User: The target is a YgjP-like metallopeptidase domain-containing protein from an Acidobacteriota bacterium, and the binder is an antibody Fv.

Target sequence: MQLPLVFDENPNQNPNENPCSNENQHAERRTLNAEPTHVLFVRHPRARRYILRVGDDGTVRVTVPRWGSKREARDFANGQRAWIERHLARLVVDRARRPPQLSRDDIAAGMARAKRELPPRLRELAALNGLAVARVSIRNQRWRWGSCNRGGHICLNWQLVAMPEWVRDYVLIHELMHLKRMDHSPRFWKLVAAACPAYREARAWLRAARSS

Starting Fv: VH: DVQLQESGPSLVKPSQTLSLTCSVTGDSIIGHNWSWIRKFPGNRLEYMGYVGINGIIIYNPSLKSRISITRDTSKNQYYLDLNSVTTEDTATYYCANAPPEYWGQGTLVTVSA VL: DIVLTQSPATLSVTPGNSVSLSCRASQSIGDILHWYQQKSHESPRLLIKYAKKLESGIPSRFRGRGRGTRFRLSINSVETEDFGMYFCQQDLQTTLTFGGGTKLEIK

Predicted complex (target, then binder):
């Protein structure tokens, strides 16, 4: 599983994707026989054209307009067979490329290591920069490596222990600089650069690790 | 206190799969990041791949079509599979933590007909 | 990929003398460079991290320096146990690379 590479307190690269709607609930439905792919035909009173969709679960659906016919809907779906087959094949390939989920034991061991190693390193780096950390917590976060609130509570993702020390230190320093500035202005980055001259390279490393 | 030991065949025929095991003692493999490195005749070192504690796998791009790194936590082992080997894959293979600070003893694998 | 070029390929020295080994990177890597020693019939051993940070248990006669593209490893008063191969390594990118090595041998 590759982690998102968001460090600048903008974690929602895909904010609140539209909830998957159950588009099967709008109109009376017909299932046509003899299709090589299981295609659902759904008449929609407001549809003005035939619309083909392939859902993330592999469901193939054709919206039939009010004026449409069963024959035309079937012909439309058959004319789109290559497109349907290509999209279904893409879903199979995408599913096969997903990294395996971490086991509970993996997470527990990583959390334990992170709780042992990250808070002392964070406080060491804080002292080197004339800062004091009020509270640090280790979390299993999906979309960010760390965070800092206005009260000086720093949260760190346990997965930082999977990085080279210089990359991990960049993330720690980034959150420490939020004790001085809560924005990501040029003045904030000047603070980060002074404390971590290789910060641009660390950000690039994290982007590259996500792409592998 | 943590010790790594490579094991597997010392001779592999061209076109076959080279399969090696790294056995870890003194600590659990779950709590560490792991890698494979090889040393060719002529002393050139090549970093082959990395498996992180968080499950991320990073392969050397030159090998990514042929390499697989897996682990078995119940046996405290992790593995290297390198498919479709040629004589150019003859090398001493090392397992190590990642980044590599502690290395196994290494095992020489010769690829020859 | 970042190429690390080590020179000389072989360095002959009489014990007691001092030596310096060179590593050049094809692009700036800051201080993200590490040094390893490999003696005959042994596994590589990490000596120095981040260009100049000596690892625990490594004798103080070893010293690293450099930044950017040019790095050196110095050994003051070489001892007989120091002969072997020396490699530099960078991990600025997710694909780690090693230098070609310098063989330190008795003169």
């Amino acid at each position: 599983m590759q982690l998102p590479l968001v460090f600048d307190e903008n974690p929602n690269q895909n904010p609140n994707e539209n909830p998957c709607s159950n588009e099967n609930q709008h109109a009376e439905r017909r299932t046509l026989n003899a299709e090589p792919t299981h295609v659902l035909f759904v008449r929609h009173p407001r549809a003005r054209r035939y619309i083909l969709r392939v859902g993330d679960d592999g469901t193939v659906r054709v919206t039939v307009p009010r004026w449409g016919s069963k024959r035309e809907a079937r012909d439309f779906a058959n004319g789109q067979r290559a497109w349907i087959e290509r999209h279904l094949a893409r879903l199979v390939v995408d599913r096969a490329r997903r990294p395996p989920q971490l086991s509970r034991d993996d997470i527990a061991a990583g959390m334990a290591r992170a709780k042992r190693e990250l808070p002392p390193r964070l406080r060491e780096l804080a002292a080197l920069n004339g800062l004091a950390v009020a509270r640090v917590s280790i979390r299993n976060q999906r979309w960010r490596w760390g965070s800092c609130n206005r009260g000086g509570h720093i949260c760190l993702n346990w997965q930082l222990v999977a990085m080279p020390e210089w990359v991990r230190d960049y993330v720690l320093i980034h959150e420490l600089m939020h004790l001085k500035r809560m924005d990501h202005s040029p003045r904030f980055w000047k603070l980060v650069a002074a404390a971590c001259p290789a910060y641009r390279e660390a950000r690039a490393w994290l982007r590259a690790a996500r792409s592998s | 206190d943590v010790q790594l030991q490579e094991s597997g065949p010392s001779l592999v025929k061209p076109s076959q799969t080279l399969s090696l095991t790294c056995s870890v003692t003194g600590d659990s493999i779950i709590g560490h990041n792991w890698s494979w490195i090889r040393k060719f005749p002529g002393n050139r070192l090549e970093y082959m791949g990395y498996v992180g504690i968080n499950g991320i796998i990073i392969y050397n791009p030159s090998l990514k079509s042929r390499i697989s790194i897996t682990r078995d936590t119940s046996k405290n082992q992790y593995y290297l599979d390198l498919n479709s080997v040629t004589t150019e894959d003859t090398a001493t293979y090392y397992c190590a933590n990642a980044p590599p600070e502690y290395w196994g003893q290494g095992t020489l694998v010769t690829v020859s007909a | 990929d970042i190429v690390l070029t080590q020179s000389p390929a072989t360095l002959s020295v009489t014990p007691g003398n001092s030596v310096s080994l060179s590593c050049r990177a094809s692009q700036s890597i800051g201080d993200i460079l590490h040094w390893y020693q490999q003696k005959s019939h042994e596994s590589p051993r990490l000596l120095i991290k981040y260009a100049k940070k000596l690892e625990s248990g490594i004798p103080s006669r070893f010293r690293g320096r450099g930044r950017g593209t040019r790095f050196r490893l110095s050994i003051n008063s070489v001892e007989t146990e120091d002969f072997g191969m020396y490699f530099c390594q960078q991990d600025l990118q997710t694909t780690l690379t090693f230098g070609g090595g310098t063989k330190l041998e008795i003169k």

Where does the Fv sit?

Reply: It is modelled on a largely helical surface that includes target Arg113, the stretch from Trp158 to Trp166, and Trp205. The structures are predictions, and every binding outcome is calculated from their interfaces rather than measured. HC and LC mark the binder's heavy and light chains, each numbered sequentially. Each mutant is built on and compared with the reference, the best design so far.

User: What does HC G31K do?

Reply: HC Gly31, in CDR-H1, hydrogen-bonds through its backbone to target Arg113. With lysine, computed binding goes down sharply. No reliable pose emerges, but a long, positive side chain probably sits poorly beside arginine.

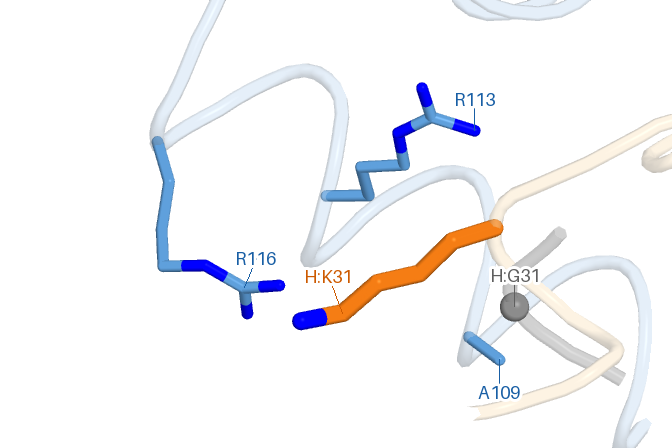
HC G31K near target Ala109, Arg113 and Arg116, with the old residue gray, the new one orange and the target's residues blue. Only one of the repeated predictions is pictured each time, with dashes for its possible hydrogen bonds; the discussion ignores those that don't recur across predictions.

User: And HC N54I?

Reply: HC Asn54, in CDR-H2, lies against target Trp158, Gln159 and Ala162, and hydrogen-bonds to Gln159. Isoleucine is predicted to weaken binding greatly. Its placement is uncertain, though its side chain cannot form that hydrogen bond, a plausible cause.

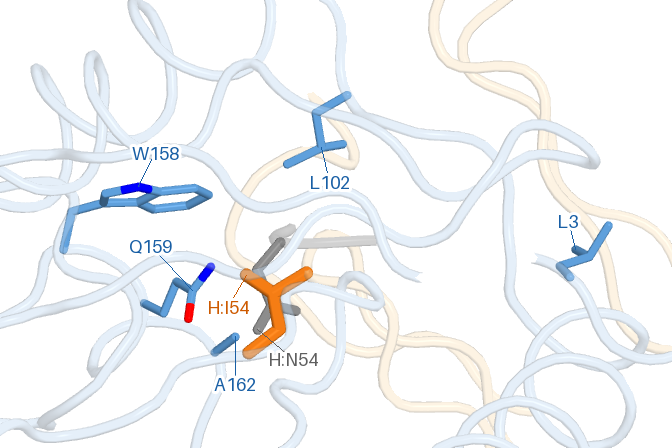
HC N54I beside target Trp158, Gln159 and Ala162.

User: What about HC I53F?

Reply: HC Ile53, also in CDR-H2, rests on target Gly110, Trp158, Val161 and Ala162. Computed binding is essentially unchanged, so isoleucine stays. Phenylalanine touches the same residues, while the hydrogen bond from HC Asn33 moves from the backbone of target Val161 to that of Ala162. This nonpolar patch seems to accept either hydrocarbon side chain.

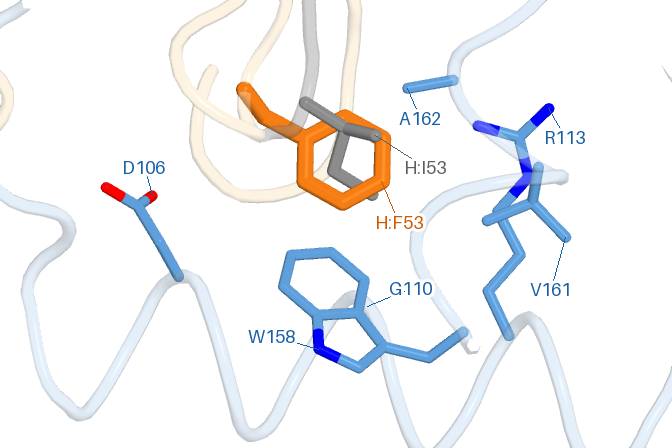
HC I53F among target Gly110, Trp158, Val161 and Ala162.

User: How does HC N54D fare?

Reply: This replacement turns the amide bonded to target Gln159 into a similarly sized carboxylate. Computed binding falls steeply, and no pose can be trusted. Taken with the isoleucine mutant, this suggests a need for a neutral polar group, perhaps a hydrogen-bond donor.

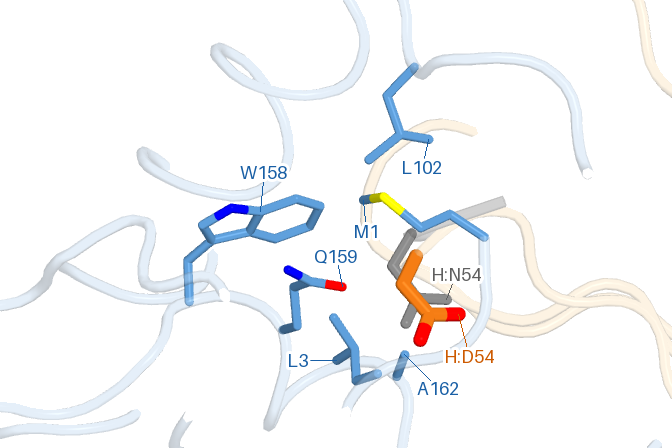
HC N54D laid onto the reference pose, near target Trp158, Gln159 and Ala162.

User: What happens with HC N33K?

Reply: HC Asn33, in CDR-H1, hydrogen-bonds to the backbone of target Val161 and touches Ala162. Much weaker binding is predicted for lysine. The complex has no dependable arrangement; lysine may be too long for such a close approach to the backbone.

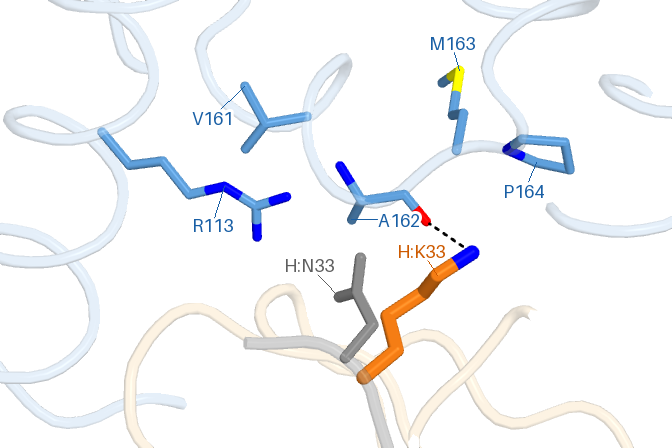
HC N33K near target Val161, Ala162, Met163 and Pro164.

User: And LC Y50H?

Reply: LC Tyr50, in CDR-L2, leans on target Trp166. Computed binding goes down with histidine. The new contacts are unclear, but a smaller, more polar ring may cover the tryptophan less well.

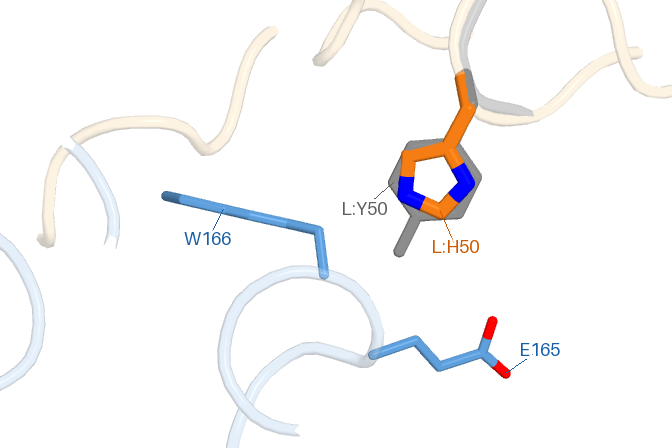
LC Y50H beside target Glu165 and Trp166.

User: What does HC G31N give?

Reply: It adds an amide side chain where the glycine backbone bonds to target Arg113. The replacement is predicted to weaken binding. That bond survives, but HC Ile30 loses target Asp105 and HC Ile53 loses target Gly110. Given the lysine result too, glycine's small size or flexibility may help seat this loop.

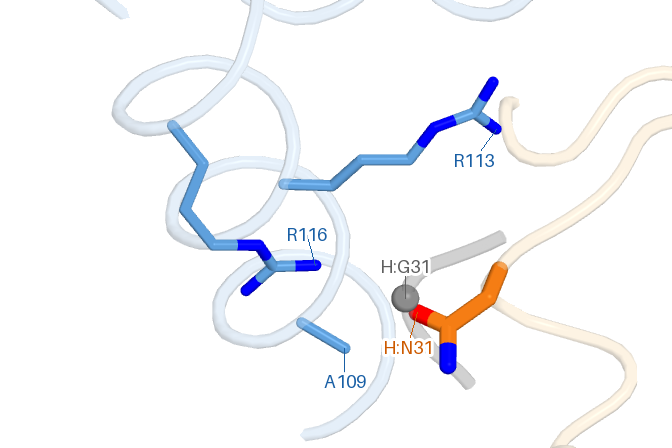
HC G31N near target Ala109, Arg113 and Arg116.

User: How about LC I32S?

Reply: LC Ile32, in CDR-L1, contacts target Trp166. Serine brings a large drop in computed binding. The Fv cannot be placed with confidence, possibly because a small polar side chain removes hydrophobic support for the indole ring.

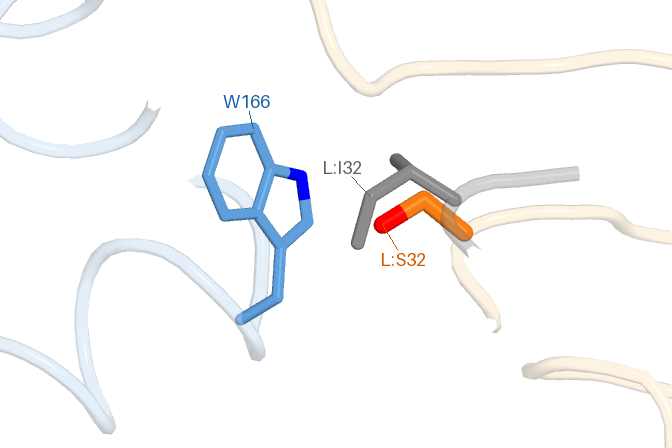
LC I32S beside target Trp166.

User: And HC G55L?

Reply: HC Gly55, in CDR-H2, only grazes target Leu102. Computed binding goes up, and this mutant becomes the reference. The new leucine settles against Leu102, probably burying nonpolar surface that glycine leaves exposed.

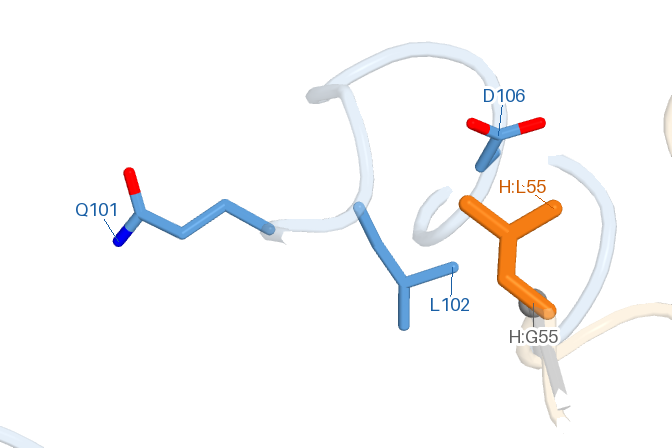
HC G55L near target Gln101, Leu102 and Asp106.

User: What comes of HC I53Y?

Reply: Tyrosine replaces the isoleucine resting on target Gly110, Trp158, Val161 and Ala162. It is predicted to weaken binding severely. The pose shifts, with tyrosine meeting target Leu102, Trp158 and Gln159. HC Leu55 gains target Gln159 and HC Ile56 gains target Trp205, but the hydrogen bonds from HC Gly31 and HC Asn54 disappear, as does the latter's contact with Trp158. Since phenylalanine is tolerated, albeit before HC G55L, the likely problem is a hydroxyl in a nonpolar patch.

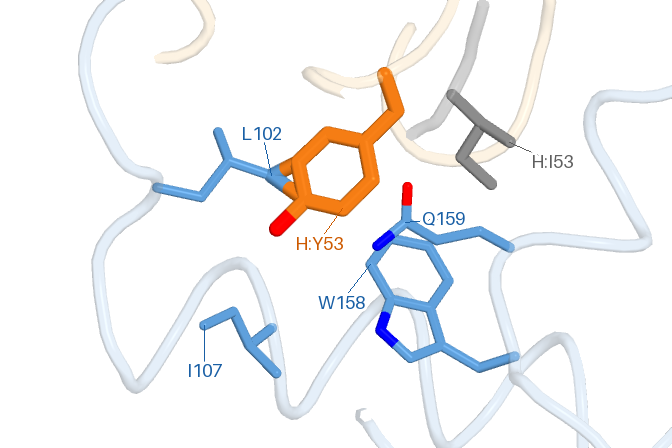
HC I53Y, with the old binder laid onto the new pose, near target Leu102, Trp158 and Gln159.

User: What about HC N33S?

Reply: This shortens the side chain that bonds to the backbone of target Val161. Computed binding declines. Serine merely brushes target Ala162, and HC Ile53 loses target Gly110. With lysine also unfavorable, asparagine appears to have a suitable reach.

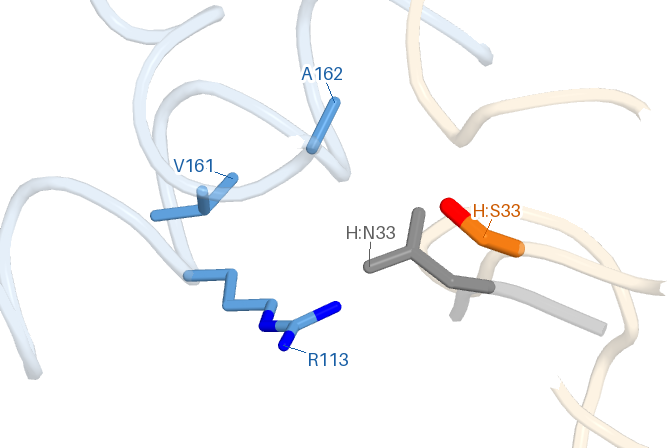
HC N33S near target Arg113, Val161 and Ala162.

User: And LC T94F?

Reply: In the reference, LC Thr94 of CDR-L3 sits against target Trp205 and Ala208. Predicted binding is far weaker with phenylalanine. The ring keeps both partners and adds target Ala209, which HC Ile58 loses. Crowding is possible, but the contacts do not explain so large a drop.

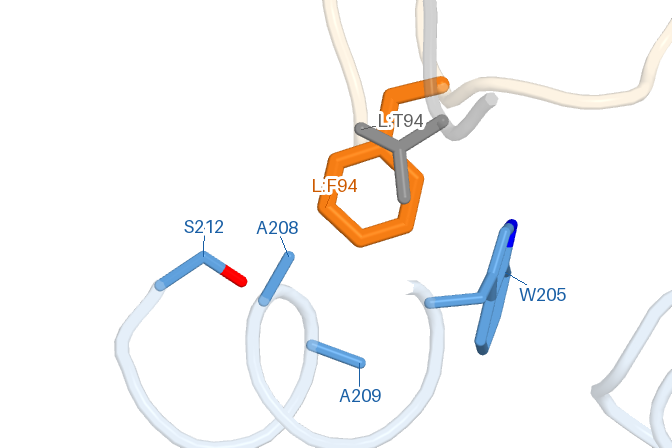
LC T94F beside target Trp205, Ala208 and Ala209.

User: How does HC G52L do?

Reply: HC Gly52, in CDR-H2, makes only glancing contact with target Ala162. Leucine is predicted to strengthen binding and joins HC G55L in the reference. It presses against Ala162, and the HC Asn33 hydrogen bond moves from target Val161 to the Ala162 backbone. HC Ile53 loses target Gly110, and LC Tyr50 loses a hydrogen bond to the target Trp166 backbone. The added nonpolar packing presumably outweighs these losses.

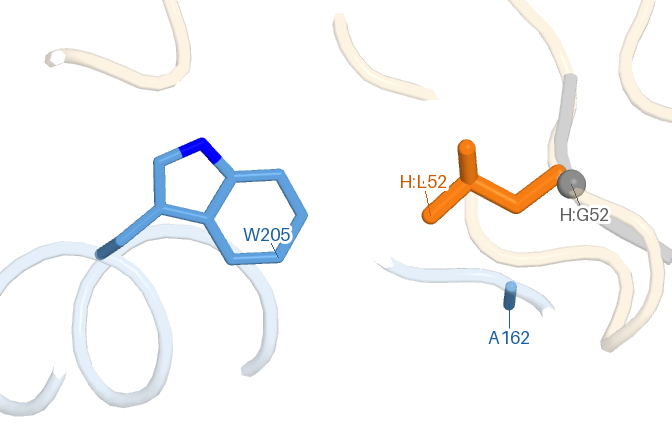
HC G52L near target Ala162 and Trp205.

User: What does LC G30Y do?

Reply: LC Gly30, in CDR-L1, has no consistent partner on the target. With tyrosine, computed binding rises, making this mutant the reference. The new side chain lies against target Pro197, Ala198 and Glu201 and hydrogen-bonds to Glu201. A ring bearing a hydroxyl likely suits this mix of nonpolar and acidic surface.

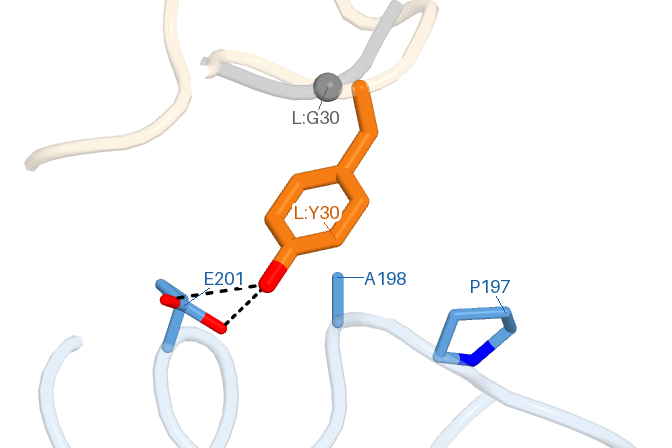
LC G30Y beside target Pro197, Ala198 and Glu201.

User: Which design is best overall?

Reply: The one carrying HC G52L+G55L and LC G30Y, whose predicted binding is far stronger than that of the starting Fv.

Final Fv: VH: DVQLQESGPSLVKPSQTLSLTCSVTGDSIIGHNWSWIRKFPGNRLEYMGYVLINLIIIYNPSLKSRISITRDTSKNQYYLDLNSVTTEDTATYYCANAPPEYWGQGTLVTVSA VL: DIVLTQSPATLSVTPGNSVSLSCRASQSIYDILHWYQQKSHESPRLLIKYAKKLESGIPSRFRGRGRGTRFRLSINSVETEDFGMYFCQQDLQTTLTFGGGTKLEIK

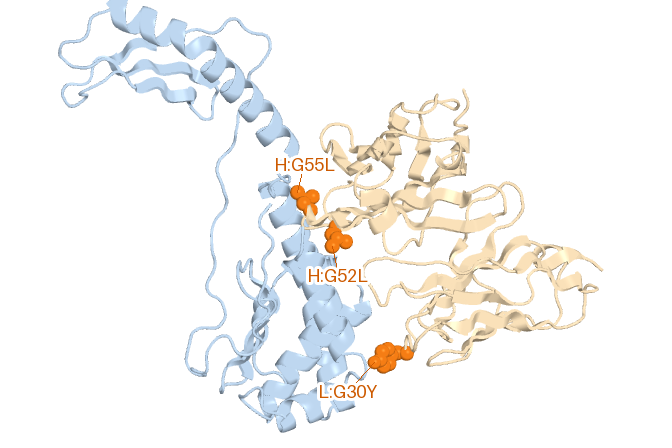
The final complex, target pale blue and binder pale orange, with HC G52L+G55L and LC G30Y as orange spheres.

User: What does this target want from a binder?

Reply: The predictions favor hydrophobic CDR-H2 side chains: HC Leu52 on target Ala162, HC Leu55 on target Pro100 and Leu102, and isoleucine or phenylalanine at HC 53 against target Trp158 and Val161. They also favor HC Gly31 beside target Arg113, and neutral amides at HC 33 and HC 54 for hydrogen bonds to the target backbone and Gln159, respectively.

On the other chain, they favor LC Ile32 and LC Tyr50 around target Trp166, LC Tyr30 reaching target Glu201, and compact LC Thr94 by target Trp205. Modelled salt bridges join HC Arg71 to target Asp106 and LC Lys49 to target Glu165, though no mutant tests them.

The predictions argue against enlarging HC Gly31, replacing either of those asparagines, putting tyrosine at HC 53 or phenylalanine at LC 94, and offering target Trp166 smaller, more polar partners.